Mutations in a nanobody designed against a Eubacteriales helix-turn-helix protein

A tyrosine near the end of a helix marks the site on the target, a helix-turn-helix protein from Eubacteriales. Beside it lie a polar asparagine and glutamine and a hydrophobic patch of methionine, leucine and phenylalanine. The binder is a nanobody (VHH) of 124 residues. All structures and binding outcomes here come from computation, and none has been measured.

Target sequence: MENKFASRLKILRMSHRMTQDQVANYLGASRQAIANYEHGKRECGIDSLIMLSDLFGVTVDYLVGHSDEKN

Starting binder: ELQLVESGGGLVQAGGSLTVSCAASGRTESIKSMGWSRQAPGKERELVAGINSYGIINYADSVKGRFTISRDNAKNTLYLQMNSLKPEDTAMYYCAALVVLPGSGYGRIIYYYWGQGTQVTVSG

The predicted pose of the binder on its target:
């Protein structure tokens, strides 16, 4: 199964012109954690999914690949 | 708008300590995280310490155990206490804040505000 979370996180971050450091600061995580998410090496927890949904204004379903609809 | 003003930089001997401050004014209610970044000559700006709206703190490995970030919400002021300073810590230190606003359509409007910076110089 393709890791849509990794690719969608990277696309959302870059489309909002954010660095990995800026996303990490928002989540309370290290920059390396964001890099690991974007390379599909780690999954984030539920709290981080909710925070990313709020940050980018997209659904959790979109973030995890359950839906292709952002809202 | 949001304004960030740093203060407290200066010259300090290696092994010494220094506290820098960042006063935030304006629309501070929309801040979702704050942090300290630094930039040395010839290097890219790097986040050294951050705190989010839930109070979760993160540090760069290079400063862990030596630097402490804290926030006084009543004064809208962010602090960075720097201990055991090394010449490698010499840099311009910038306060930053992430602001997130509703956008039209899907997505958000995201702003990242920077202060003018305060110079920290560590002589060894």
């Amino acid at each position: 199964m393709e890791n849509k979370f990794a690719s969608r996180l990277k696309i959302l971050r870059m489309s909002h012109r954010m660095t990995q450091d800026q996303v990490a600061n928002y989540l309370g995580a290290s920059r390396q954690a964001i890099a690991n998410y974007e390379h599909g090496k780690r999954e984030c927890g539920i709290d981080s999914l909710i925070m990313l949904s709020d940050l980018f204004g997209v659904t959790v379903d979109y973030l995890v690949g359950h839906s292709d609809e952002k809202n | 708008e949001l304004q960030l003003v740093e203060s407290g930089g200066g010259l300090v001997q290696a092994g010494g300590s220094l506290t820098v401050s960042c006063a935030a004014s304006g629309r501070t209610e929309s801040i979702k995280s704050m942090g300290w970044s630094r930039q040395a000559p010839g290097k890219e700006r790097e986040l050294v310490a951050g705190i989010n709206s839930y109070g979760i703190i993160n540090y760069a490995d290079s400063v862990k155990g030596r630097f402490t970030i804290s926030r006084d919400n009543a004064k809208n002021t962010l602090y960075l206490q720097m201990n055991s300073l090394k010449p490698e810590d010499t840099a311009m230190y910038y306060c930053a804040a992430l602001v997130v606003l509703p956008g039209s359509g899907y997505g958000r409007i995201i702003y990242y505000y920077w202060g003018q910076g305060t110079q920290v110089t560590v002589s060894g």

Numbering is sequential along each chain and follows no antibody scheme. All mutations are in the binder, and each mutant is built from and compared with the template, the best design so far.

(1) The first mutant combines S33N in CDR1 with I56M in CDR2. S33 packs against and hydrogen-bonds to target N25, while I56 rests on target G28. If both mutations are applied, predicted binding goes down, and the template stays. N33 touches target N25 and Y26, and M56 adds target M51, but the hydrogen bonds to N25 from binder position 33 and the M34 backbone disappear. The added packing may not repay that loss.

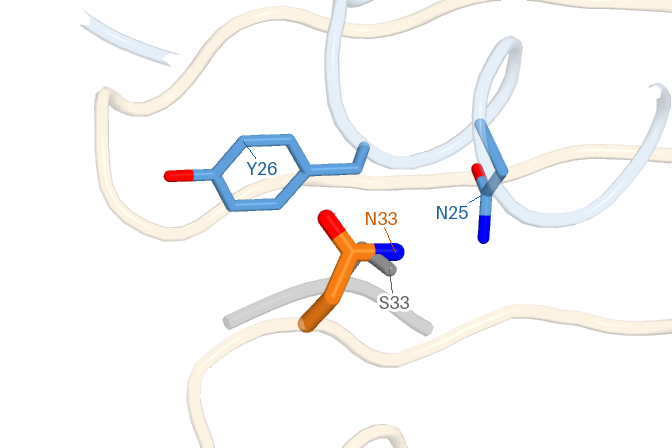
S33N beside target N25 and Y26, with the old side chain gray, the new one orange and target residues blue. Each close-up shows one of several predicted models, with close polar atoms joined by dashes; the text counts only contacts that most of the models share.

(2) N58T in CDR2 is paired with L98I in CDR3. N58 contacts target A29, and L98 lies against target M18 and Y26. With these mutations, the modelled binder appears to bind less tightly, and neither is kept. T58 touches target G28 and A29, while I98 trades its hydrophobic partners for target Q22. Branching nearer the backbone may fit poorly at position 98, though N58T could also contribute.

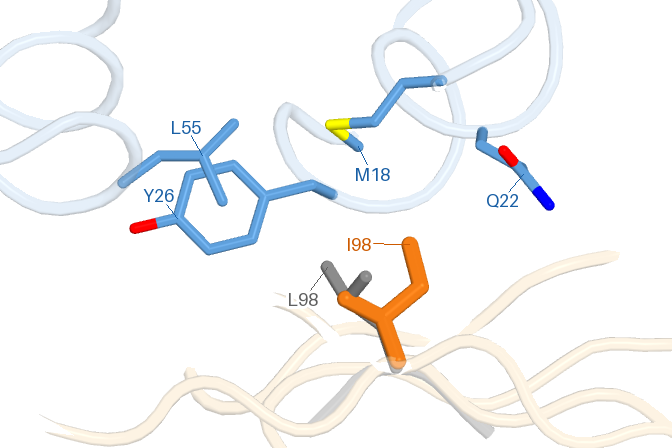
L98I among target M18, Q22, Y26 and L55.

(3) L98F and V100L enlarge two CDR3 residues. L98 meets target M18 and Y26, whereas V100 only grazes target L55. The pair amounts to a large downgrade in predicted binding and is dropped. No reliable bound arrangement emerges, so crowding by the larger side chains is only a conjecture.

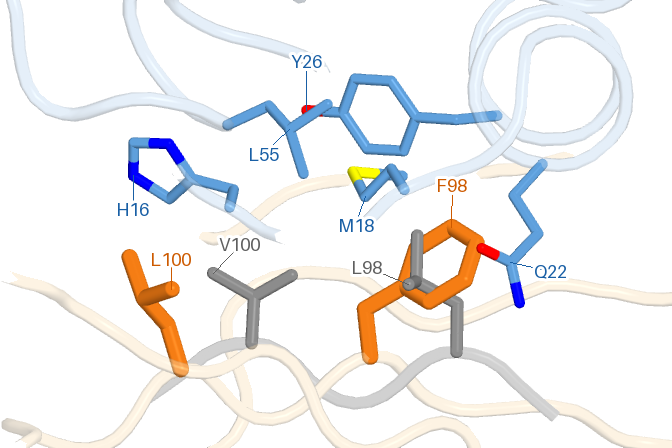
L98F and V100L with target H16, M18, Q22, Y26 and L55.

(4) N58D changes the residue on target A29, and I110L changes a CDR3 residue nestled among target H16, M18, L55 and F56. Evaluated computationally, the pair hurts binding severely and is discarded. The mutant cannot be placed with confidence, leaving open whether the new charge or the altered branching is responsible.

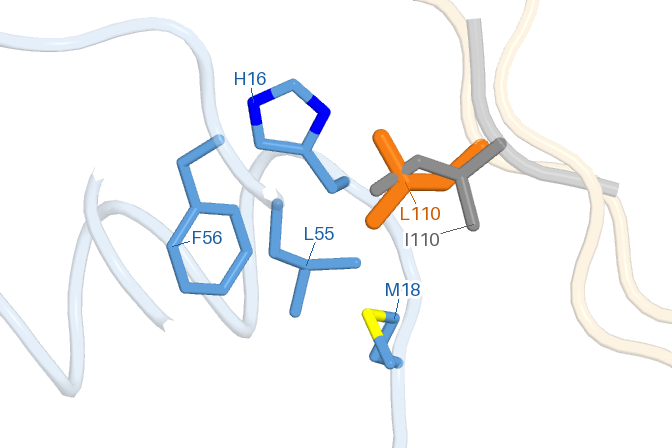
I110L with target H16, M18, L55 and F56.

(5) G35T in CDR1 accompanies I51N in CDR2. G35 brushes target N25, to which I51 makes a backbone hydrogen bond. This mutant's predicted grip is looser than before, so the template stands. T35 packs against target N25, but N51 has no stable contact and the M34 backbone bond is lost. Binder N52 stops packing against target Y26, which S33 now touches, and I56 moves from target G28 to M51. Filling the space beside the glycine may displace the neighboring backbone.

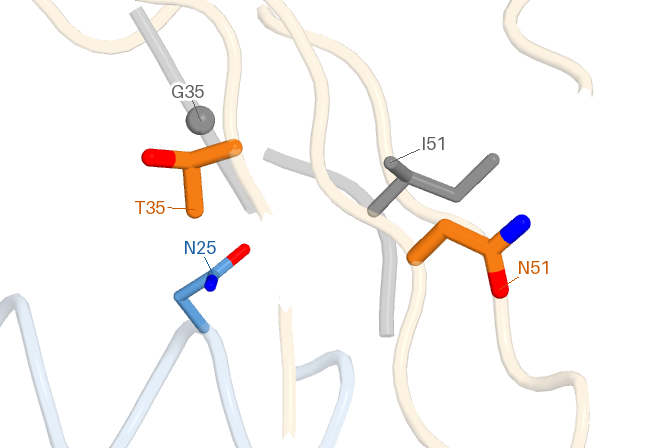
G35T and I51N around target N25.

(6) I51L is combined with Y112F in CDR3. I51 bonds through its backbone to target N25, and Y112 leans on target Q22. If these mutations are made, binding is expected to fall, and they are not retained. Both contacts persist, so the contacts do not explain the decline.

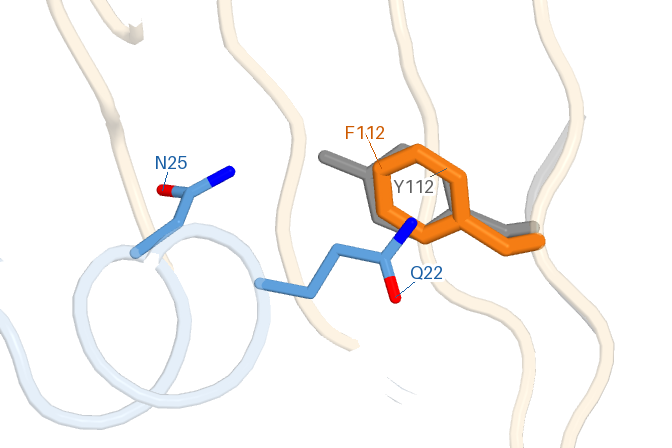
Y112F near target Q22 and N25.

(7) Y106G removes a CDR3 ring that lies against target K70, near the chain's end. With Y106G, the binder is predicted to bind more tightly, and this mutant becomes the template. G106 only skims target G57 and N71. The ring's contact seems dispensable, and glycine may let the loop settle more easily.

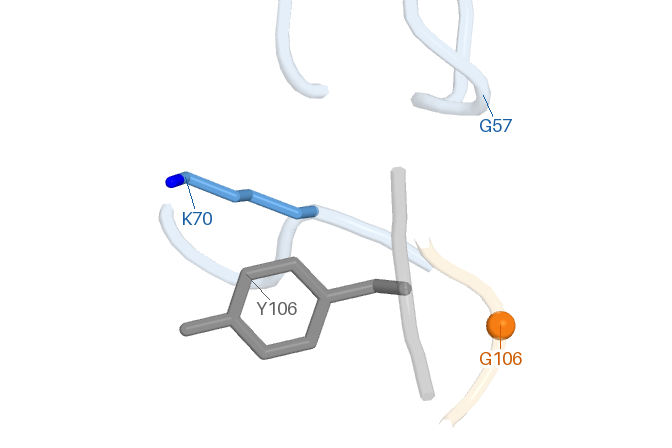
Y106G with target G57 and K70.

(8) K32N in CDR1 and N52E in CDR2 replace residues that both pack against target Y26, with N52 also hydrogen-bonding to its backbone. The pair is a steep downgrade in predicted binding and is set aside. There is no dependable model of the complex. Shortening one side chain and charging the other may disrupt the fit around the tyrosine.

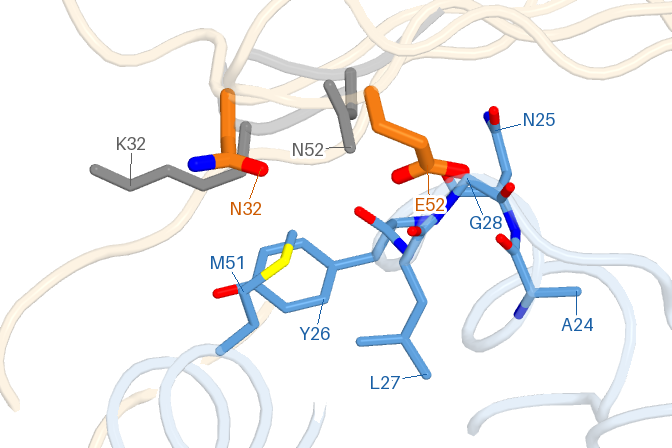
N52E and K32N, laid onto the earlier design's pose, near target N25, Y26, L27 and M51.

(9) I51N is paired with I110Y. I51 makes its backbone bond to target N25, and I110 occupies the patch of target H16, M18, L55 and F56. In the prediction, these mutations hurt binding greatly, and the template is unchanged. The binder finds no convincing position. Tyrosine may be too bulky for the patch, but the effect of I51N cannot be separated.

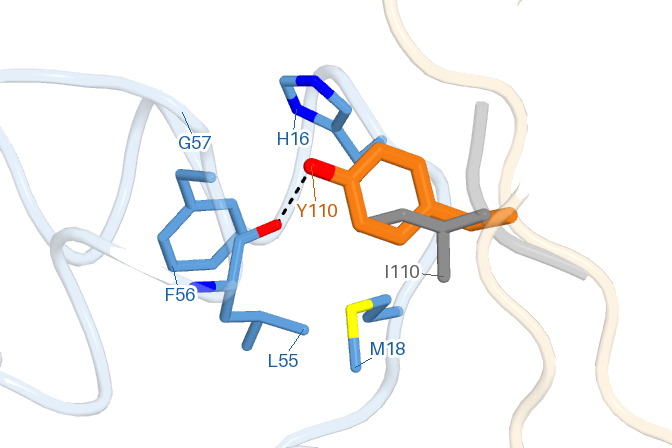
I110Y with target H16, M18, L55, F56 and G57.

(10) N52W and N58Y put aromatic rings into CDR2. In the current template, N52 and N58 hydrogen-bond to the backbone of target Y26 and A29, respectively. The mutant's computed grip is far looser, and it is not carried forward. Its placement is uncertain, but large rings plausibly cannot approach the target backbone as small amides do.

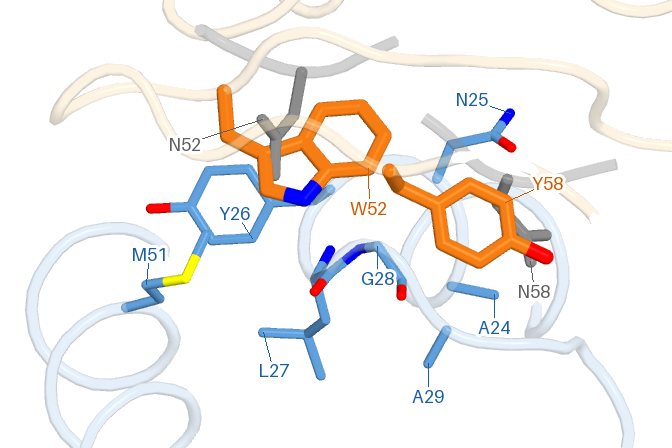
N52W and N58Y along target A24 to A29, with target M51.

(11) S33N is now made alone, in a template where S33 simply packs against target N25. If it is applied, predicted binding goes down, so serine stays. N33 hydrogen-bonds to the side chain and backbone of target N25 and reaches Y26. Binder Y54 gains a hydrogen bond to target D54, while I56 and N58 gain packing against target M51 and G28. However, the M34 and I51 backbones lose their bonds to target N25, and N52 stops packing against target Y26. Polar groups must shed water to pair, so exchanging hydrogen bonds may bring no net benefit.

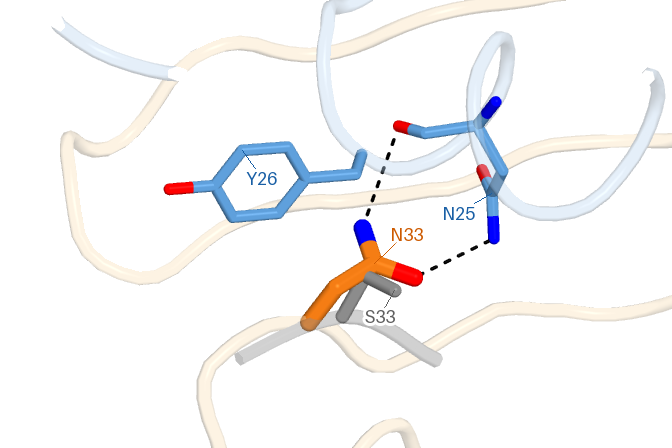
S33N with target N25 and Y26.

(12) E29S and S33F both alter CDR1. E29 has no lasting target contact, and S33 rests against target N25. With the pair, the modelled binder appears to bind far more tightly, and it becomes the template. S29 remains out of steady contact, while F33 covers target N25 and Y26. Binder Y54, I56 and N58 gain the same contacts as in mutant 11. The M34 and I51 backbone bonds again vanish, and framework residue L47 leaves target D21. Given the similar rearrangement with asparagine, aromatic packing is the likeliest advantage, although E29S is not tested separately.

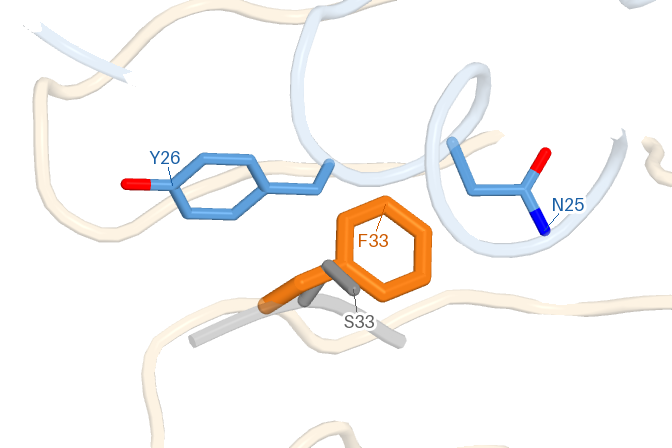
S33F with target N25 and Y26.

(13) Y54V shortens a CDR2 residue that packs against target M51 and hydrogen-bonds to target D54. It counts as a downgrade in predicted binding and is not kept. V54 still touches target M51 but has no hydroxyl for the bond. Binder N52 and N58 gain bonds to the backbone of target L27 and G28, and I56 shifts from target M51 to G28. F33 loses target Y26, and L47 loses target N25. The tyrosine may therefore help orient the whole interface.

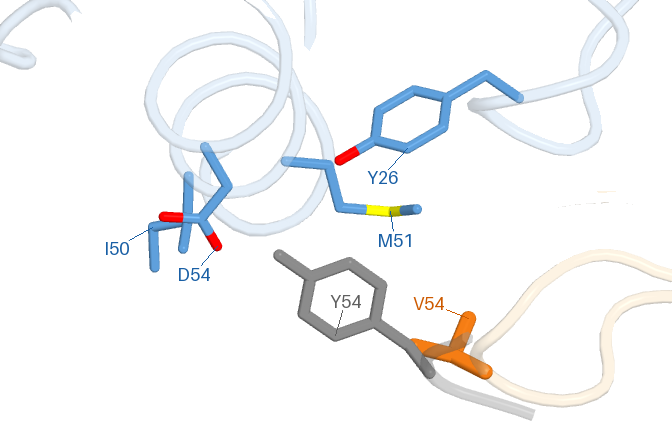
Y54V with target Y26, I50, M51 and D54.

(14) N58T is combined with L98F. N58 now sits on target G28, and L98 on target M18 and Y26. Evaluation predicts that the pair hurts binding badly, and the template holds. T58 makes only glancing contacts. F98 keeps both partners and adds target L55, but F33 leaves target Y26 and Y112 loses a hydrogen bond to target N25. Together with mutant 3, this suggests that a ring at position 98 crowds the interface, though neither mutant isolates it.

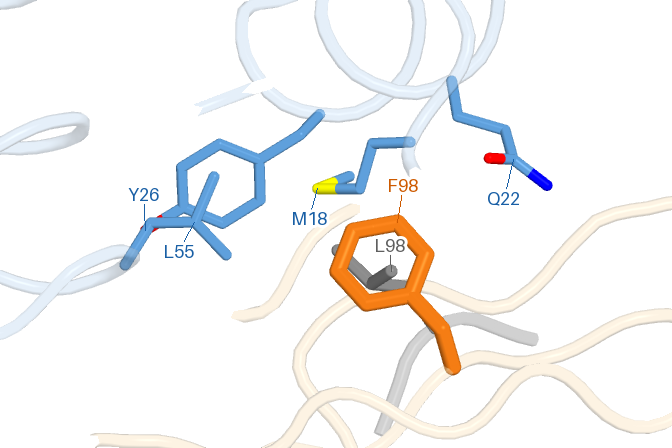
L98F among target M18, Q22, Y26 and L55.

(15) K32R and Y54R introduce two arginines. K32 lies along target Y26, and Y54 engages target M51 and D54. The mutant's expected grip is looser than before, and it is dropped. Both arginines preserve the old packing, but R54 makes no bond to target D54 despite their opposite charges. N58 gains a bond to the target G28 backbone, while F33 and I56 lose target Y26 and M51. The resemblance to mutant 13 points to the missing tyrosine.

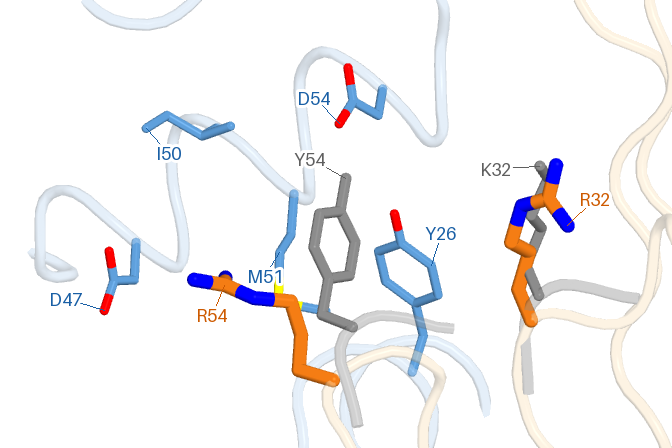
Y54R and K32R with target Y26, D47, I50, M51 and D54.

(16) F33N accompanies Y112F. F33 covers target N25 and Y26, while Y112 touches target Q22 and hydrogen-bonds to N25. If both are applied, predicted binding falls sharply, and the template remains. N33 bonds to target N25 and touches Y26, whereas F112 keeps only target Q22. Binder G50, N52 and N58 gain contacts with target N25, Y26 and A29, respectively, but K32 leaves target Y26. Losing the ring at 33 and the hydroxyl at 112 may both matter.

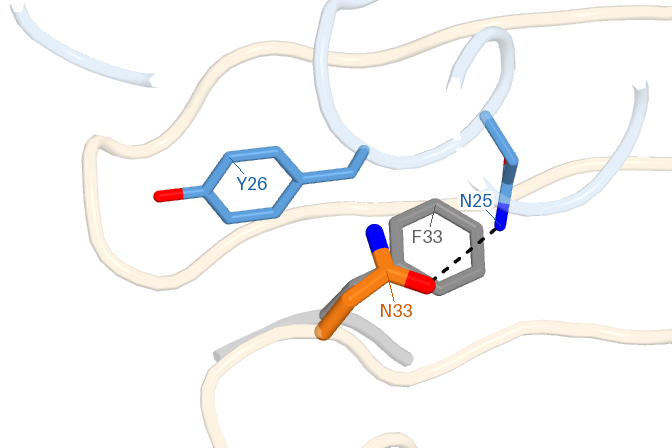
F33N with target N25 and Y26.

The best design is mutant 12, which carries E29S, S33F and Y106G. Its interface is modelled with confidence, and it is predicted to bind far better than the starting binder.

Final binder: ELQLVESGGGLVQAGGSLTVSCAASGRTSSIKFMGWSRQAPGKERELVAGINSYGIINYADSVKGRFTISRDNAKNTLYLQMNSLKPEDTAMYYCAALVVLPGSGGGRIIYYYWGQGTQVTVSG

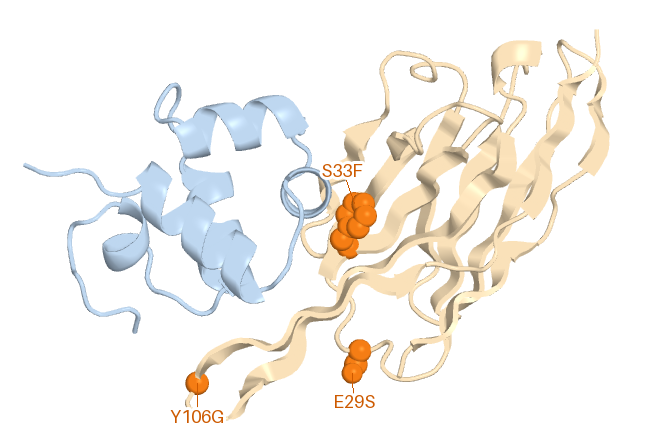
The final complex, with the target pale blue, the binder pale orange and the side chains that differ from the start as orange spheres.

The predictions favor a binder that surrounds target N25 and Y26. Phenylalanine at 33 covers both, K32 and L98 pack against the target tyrosine, and a small amide at 52 bonds to its backbone. Tyrosines at 54 and 112 combine packing with hydrogen bonds to target D54 and N25. Medium-sized aliphatic side chains, L98 and I110, suit the hydrophobic surface around target M18, and R108, which is never varied, holds the edge at target D54, F56 and G57. Glycine is preferred to tyrosine at 106.

The predictions disfavor asparagine at 33 and loss of the tyrosine at 54. On the weaker evidence of paired mutations, they also disfavor rings or altered branching at 98 and 110, removal of the hydroxyl at 112, and replacement of binder I51, N52 or N58. Extra hydrogen bonds or contacts at a mutated residue are no assurance of better predicted binding, because others can be lost nearby.